Engineer: An isoleucine sits almost at the target's N terminus, on a strand running through the site. What are the molecules?

Analyst: A transcriptional regulator from Gammaproteobacteria, possibly just one domain, and a nanobody. Every structure and binding outcome here is computed, with nothing measured at the bench.

Engineer: The target is MIDSGHVQADAALARRLELPEGAEVYRIRRLRFIDGRAVLYCEHYLNPAYFAGILDADLTQSLTALYAERYGIRYGRVRFDMLPTLLPQEAATMLKVTYGSPSLFITRVNRDQHDRVIDCDLEYWRYDALHIDVEAVANDEG

The starting nanobody, numbered sequentially along its chain, is EVQLVESGGGLVQAGGSLRLSCVASGITISNGFLAWYRQPPGNERDWVATILGDRIFYADSVKGRFTVSRDNAKNTLYLQMNSLEPEDTATYYCWDNTQEIWGQGTLVTVSS

Predicted complex (target, then binder):
């Protein structure tokens, strides 16, 4: 974990979280390593209504486990948006790579078992650290 | 073998200062990704501060009072704690984020 704290949601984040613009939310920033190299910079944005007190919990553990064990929250429906992009300054700094290096940007909007929007994750992957397979089945109602 | 050993804890009056040390072996602190955590009695471990390369991040509760530094020649991470309050009473742990290794901890008690 890099840090945790409170931030105000900008317009884009507020829309993803279904909150008013400027709403106070929790932010947890993390890096994941593979073979000693940083490969993922992630920003977790949590709706405080569902996660009261989480910033005082031990955030070195699995966040998904913490959500289930302390808050009774399990992920249900997830929306992914994936965009090949160039790393913005902050993400490049965190990953110790050149500003503008290639990356895959993934936005995850997570709903709990009651279909409530509970958190939004912004993920910046080094382009060489992620393998994605997608299989789609066409709907022939047309 | 990676080891982190904390020292410098003790009893101090409110408003006082302490400096904690974390001596590392088996890793090099100069470009490390390390952190200080603390566990108040009867509570969970709580994040205090992180050092990531040249960047340092602080929990809101300690900003302006605590300072992280390192001595690369001694492979040692420091936590300078000023203006201590009773709420700062905890066992303080050094943590290597990369290897996910904890130190043994050092107890800090702040009396009112």
């Amino acid at each position: 974990m890099i840090d945790s704290g409170h931030v105000q949601a900008d317009a884009a984040l507020a829309r993803r979280l279904e909150l008013p613009e400027g709403a106070e939310v929790y932010r947890i920033r993390r890096l994941r390593f593979i073979d000693g190299r940083a490969v993922l910079y992630c920003e977790h944005y949590l709706n405080p209504a569902y996660f009261a007190g989480i910033l005082d919990a031990d955030l070195t553990q699995s966040l998904t486990a913490l959500y289930a064990e302390r808050y009774g929250i399990r992920y249900g429906r997830v929306r992914f948006d994936m965009l090949p992009t160039l790393l913005p300054q902050e993400a490049a700094t965190m990953l110790k790579v050149t500003y503008g290096s290639p990356s895959l940007f993934i936005t995850r909007v997570n709903r709990d078992q009651h279909d409530r929007v509970i958190d939004c994750d912004l993920e910046y992957w080094r382009y060489d650290a992620l393998h994605i397979d997608v299989e789609a089945v066409a709907n022939d109602e047309g | 073998e990676v080891q982190l050993v904390e020292s410098g804890g003790g009893l101090v009056q409110a408003g006082g200062s302490l400096r904690l040390s974390c001596v590392a072996s088996g890793i090099t602190i100069s470009n490390g990704f390390l952190a200080w955590y603390r566990q108040p009695p009867g509570n969970e471990r709580d994040w205090v501060a992180t050092i990531l390369g040249d960047r340092i991040f602080y929990a809101d509760s300690v900003k302006g009072r605590f300072t992280v530094s390192r001595d690369n020649a001694k492979n040692t991470l420091y936590l300078q704690m000023n203006s201590l309050e009773p709420e700062d009473t905890a066992t303080y742990y050094c943590w290597d984020n990369t290897q996910e290794i904890w130190g043994q901890g050092t107890l800090v008690t702040v009396s009112s």

How do they meet?

Analyst: The binder's CDR loops cover that isoleucine, Ile2, along with the target's Met1, Leu31, Phe33 and Met94. Framework residues reach the target's loop from Ala57 to Thr60. Each trial is compared with the reference, the best design so far.

Engineer: What does L52I do in CDR2?

Analyst: It is expected to hurt badly. Leu52 rests against the target's Ile2 and Leu31, but with isoleucine no reliable pose emerges. Both are hydrophobic, so branching nearer the backbone may be what spoils the fit.

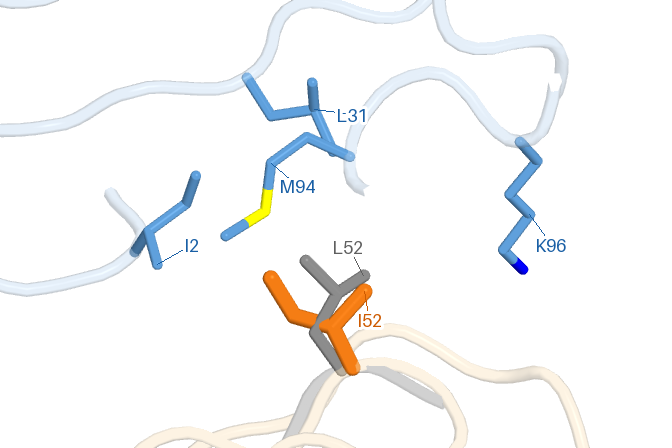
L52I near the target's Ile2, Leu31, Met94 and Lys96, with the old side chain gray, the new one orange and target residues blue. Dashes in these pictures mark polar contacts in a single prediction; the text follows the consensus of the predictions, so the two can differ.

Engineer: And T50W, in the same loop?

Analyst: Predicted affinity is about unchanged, and the reference stays. Thr50 touches the target's Ile2 and hydrogen-bonds to its backbone. With tryptophan the binder docks differently, placing the ring against the target's Leu104, Ile106 and Trp125. That is no evidence that it fits the original site.

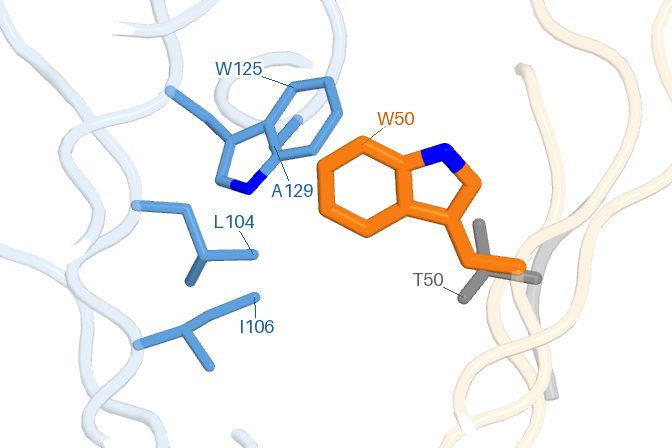
T50W, with the old binder laid onto the new pose, near the target's Leu104, Ile106 and Trp125.

Engineer: What about F57H?

Analyst: Predicted affinity is far lower. Phe57 in CDR2 lies across the target's Ile2, Asp3 and Met94, while the histidine variant has no dependable placement. A smaller, more polar ring probably covers this partly greasy surface poorly.

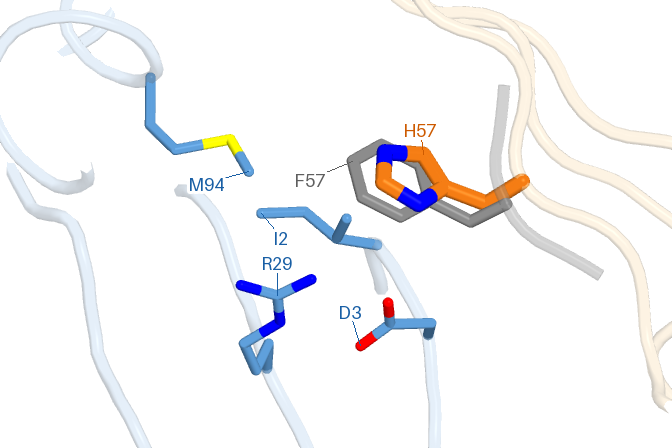
F57H beside the target's Ile2, Asp3, Arg29 and Met94.

Engineer: How does F57Y+T98I fare?

Analyst: The pair is expected to help and becomes the reference. Tyr57 keeps phenylalanine's partners, and Ile98 in CDR3 meets the target's Phe33 as threonine did, perhaps suiting that ring better. Elsewhere, the binder's Arg55 trades a salt bridge with Glu90 for contact with Thr93, and its Arg45 lets go of Asp58. Neither substitution can be credited alone.

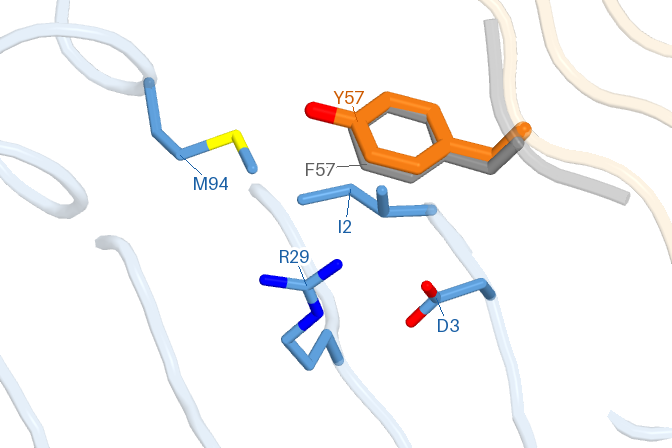
F57Y beside the target's Ile2, Asp3, Arg29 and Met94.

Engineer: What happens with F33I+R55Y?

Analyst: Predicted affinity falls sharply. The binder's Phe33, in CDR1, sits among the target's Met1, Ile2, Leu31 and Phe33, while Arg55 in CDR2 touches Thr93. The variant finds no convincing pose. Losing the ring from that hydrophobic cluster is a plausible cause, but either substitution could be responsible.

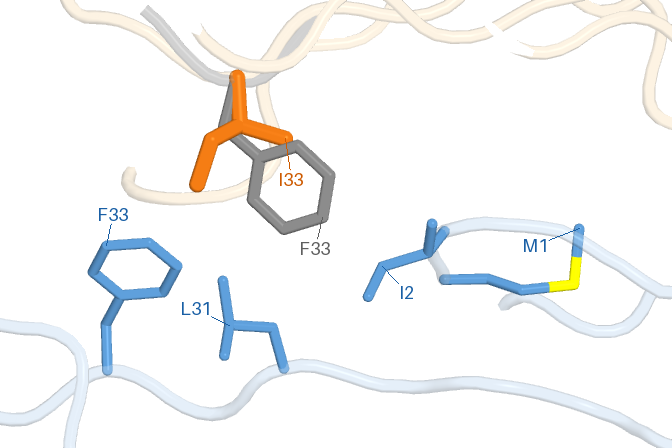
F33I, laid onto the earlier pose, with the target's Met1, Ile2, Leu31 and Phe33.

Engineer: What does Y57W give?

Analyst: Lower predicted affinity. Tryptophan reaches the same target residues as tyrosine, Ile2, Asp3 and Met94, but the binder's Leu52 loses touch with Leu31. The bulkier ring may disturb how CDR2 sits.

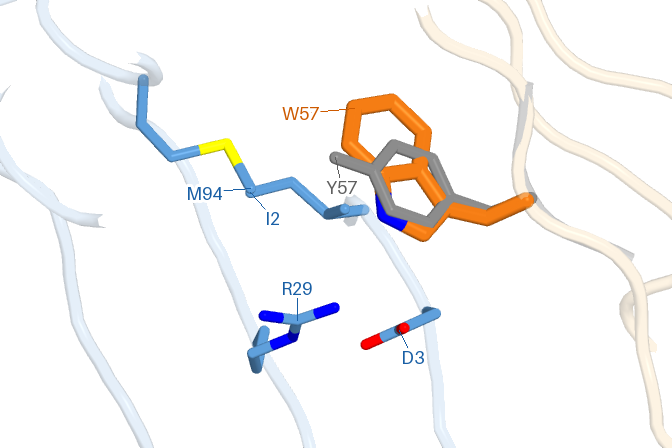
Y57W beside the target's Ile2, Asp3, Arg29 and Met94.

Engineer: And R55I+Y57W?

Analyst: That is expected to hurt greatly. Arg55 and Tyr57 span the target's Thr93, Met94, Ile2 and Asp3 in the reference, and replacing both leaves the docking uncertain. Tryptophan alone does less damage, so exchanging a long, charged side chain for isoleucine seems to add to it, at least in this combination.

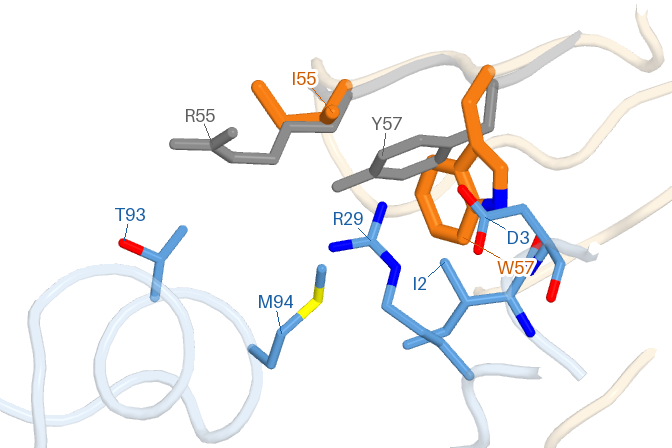
R55I+Y57W, laid onto the earlier pose, with the target's Ile2, Asp3, Arg29, Thr93 and Met94.

Engineer: How about W95R, in CDR3?

Analyst: Predicted affinity is higher, and Arg95 is carried forward. Both side chains lie against the target's Thr60, so the contacts don't explain the gain. A flexible, positive residue might suit this polar loop, which includes Asp58, though no salt bridge appears.

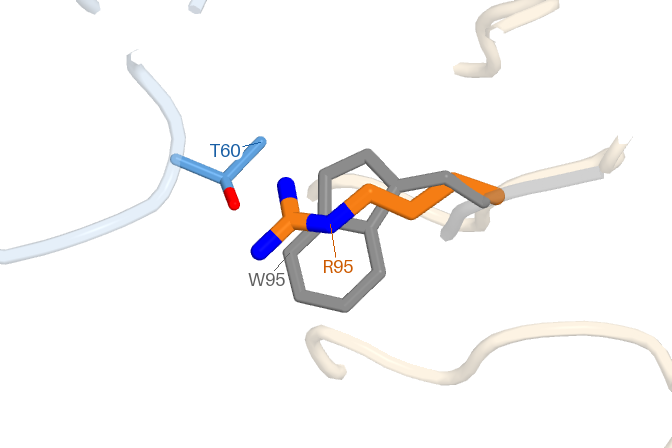
W95R next to the target's Thr60.

Engineer: With Arg95 in place, what does Y57W do?

Analyst: It is again expected to hurt. Tyr57 now touches only the target's Ile2 and Asp3, and tryptophan adds Met94. However, the binder's Phe33 loses Met1 and its Leu52 loses Leu31. The extra reach apparently comes at the neighbours' expense.

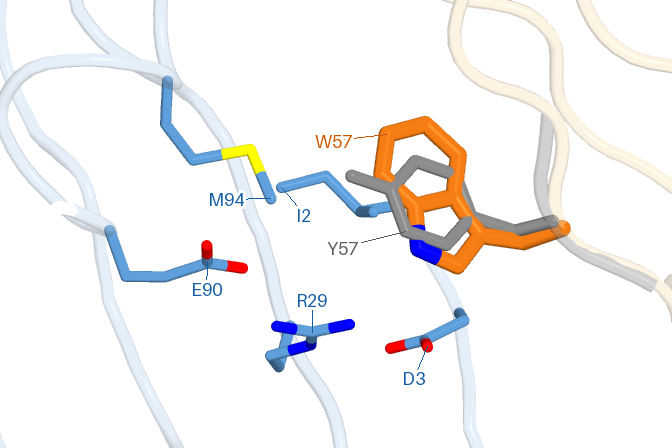
Y57W beside the target's Ile2, Asp3, Arg29, Glu90 and Met94.

Engineer: What comes of T50F+L52F?

Analyst: A large drop in predicted affinity. Thr50 and Leu52 both adjoin the target's Ile2, and with phenylalanines there no trustworthy pose is found. The rings may crowd the strand, and phenylalanine cannot make threonine's side-chain hydrogen bond. Their separate effects are unknown.

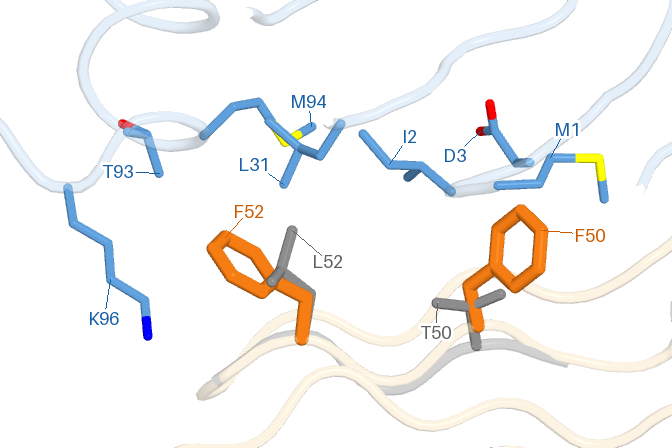
T50F+L52F, laid onto the earlier pose, with the target's Met1, Ile2, Asp3, Leu31 and Met94.

Engineer: And F33S+I98V?

Analyst: Together they are expected to hurt severely. The binder's Phe33 and Ile98 both press on the target's Phe33, and the variant has no clear binding mode. Shrinking both presumably leaves the hydrophobic patch poorly covered. Serine is the more drastic change, but this trial doesn't isolate it.

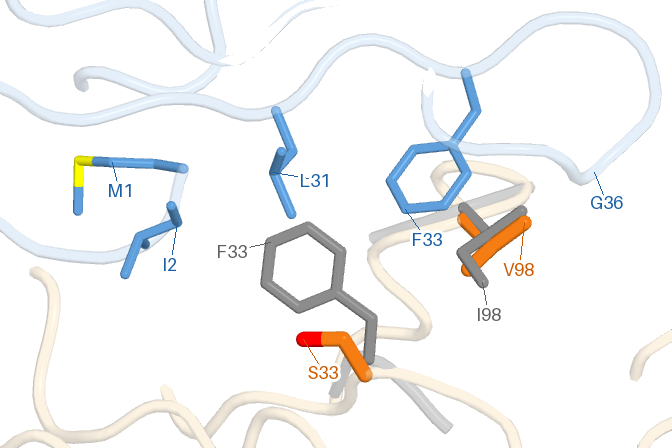
F33S+I98V, laid onto the earlier pose, with the target's Met1, Ile2, Leu31, Phe33 and Gly36.

Engineer: What does F33M do?

Analyst: Predicted affinity is lower. Methionine still meets the target's Ile2, Leu31 and Phe33, but no longer Met1. A flexible hydrophobic chain seems to fill this space less completely than a flat ring.

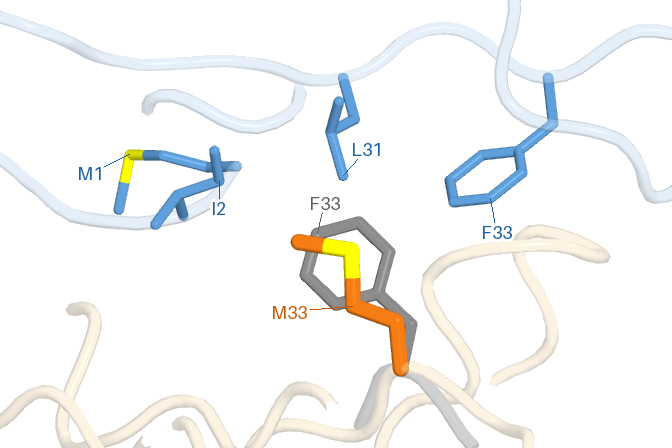
F33M among the target's Met1, Ile2, Leu31 and Phe33.

Engineer: How does Y57W+R95H turn out?

Analyst: It comes out with much lower predicted affinity. In the reference, Tyr57 covers the target's Ile2 and Asp3, and Arg95 meets Thr60. This variant cannot be placed with confidence. The loss exceeds that from Y57W alone, suggesting that the shorter, mostly neutral histidine is a poor stand-in for arginine here.

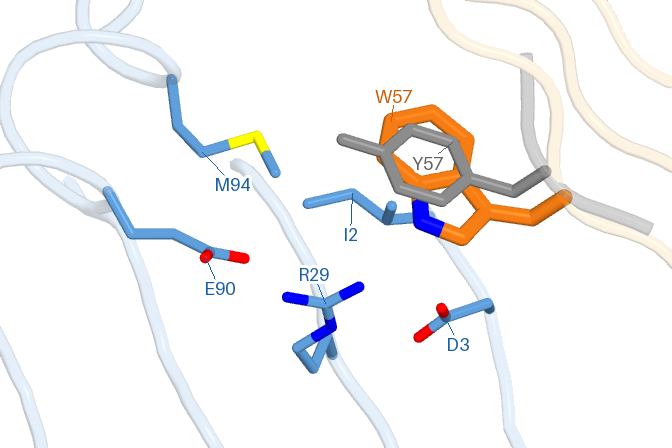
Y57W beside the target's Ile2, Asp3, Arg29, Glu90 and Met94.

Engineer: What about T50I?

Analyst: Expect it to hurt a great deal. Isoleucine branches like threonine but is larger and lacks the hydroxyl that can hydrogen-bond to the target's Ile2 backbone. No stable pose is predicted. Since tryptophan also abandons the original pose, this spot probably needs a small polar side chain.

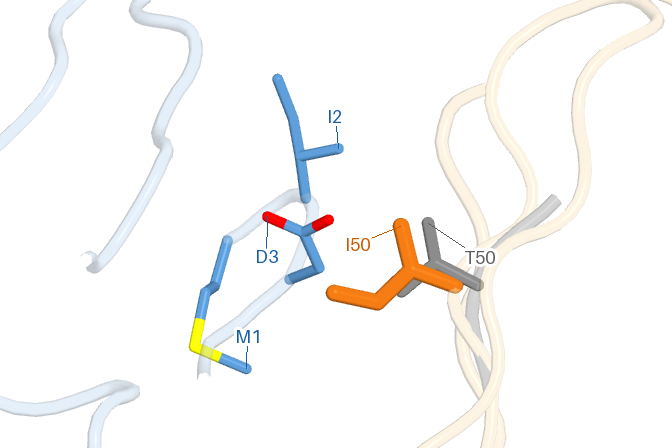
T50I, laid onto the earlier pose, with the target's Met1, Ile2 and Asp3.

Engineer: And G53D, in CDR2?

Analyst: It is expected to help, so Asp53 joins the reference. Glycine makes no consistent contact, whereas aspartate forms a salt bridge with the target's Lys96. The gain likely comes from pairing charges beside the hydrophobic patch.

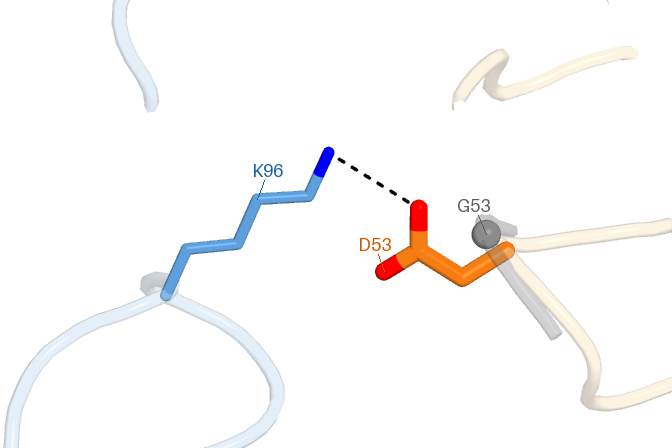
G53D next to the target's Lys96.

Engineer: What does I98W do?

Analyst: It lowers predicted affinity. Tryptophan keeps isoleucine's contact with the target's Phe33 and extends to Gly36, so the contacts alone don't account for the loss. The large ring may simply fit awkwardly.

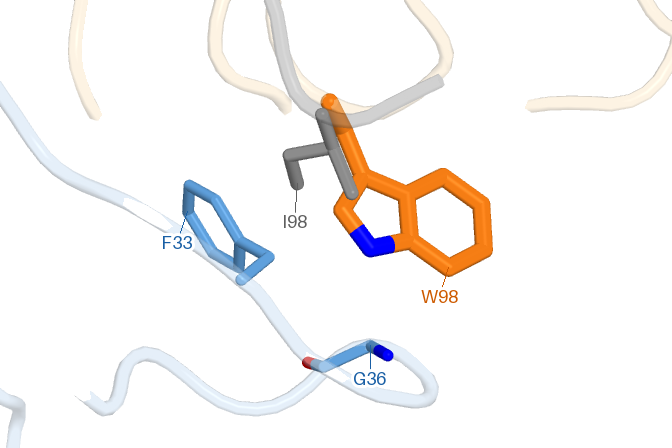
I98W near the target's Phe33 and Gly36.

Engineer: Which design is best overall?

Analyst: The one carrying G53D+F57Y+W95R+T98I. Its predicted affinity is far higher than the starting design's, and its interface is modelled with confidence.

Its sequence is EVQLVESGGGLVQAGGSLRLSCVASGITISNGFLAWYRQPPGNERDWVATILDDRIYYADSVKGRFTVSRDNAKNTLYLQMNSLEPEDTATYYCRDNIQEIWGQGTLVTVSS

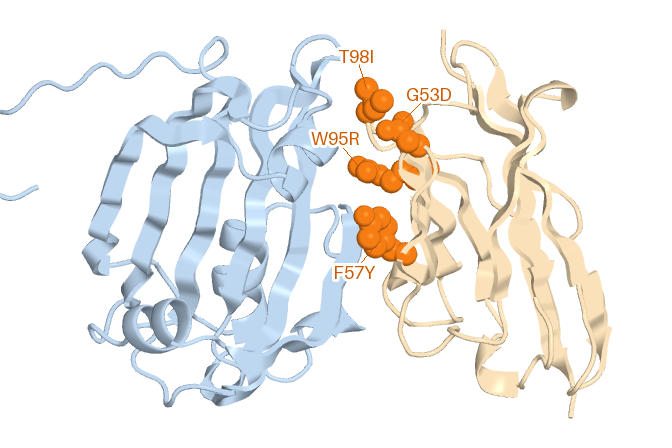
The final complex, with the target pale blue, the binder pale orange and side chains that differ from the start as orange spheres.

Engineer: So what does this target want from a binder?

Analyst: The predictions favor well-fitted hydrophobic cover over the target's Met1, Ile2, Leu31 and Phe33. On the binder, that means phenylalanine at 33, leucine at 52, a six-membered aromatic ring at 57 and a medium aliphatic side chain at 98, although Tyr57 and Ile98 show their benefit only as a pair.

They also favor polar partners around that patch: Thr50 for the target's Ile2 backbone, Asp53 for its Lys96 and Arg95 beside its Thr60. The binder's Glu44 pairs with Arg70, and its Tyr37, Trp47, Asn97 and Trp102 provide further contact, but none of these is varied.

They argue against replacing the binder's Phe33 or Thr50, against isoleucine at 52 or histidine at 57, and against tryptophan at 57 or 98, where touching more of the target still gives lower predicted affinity.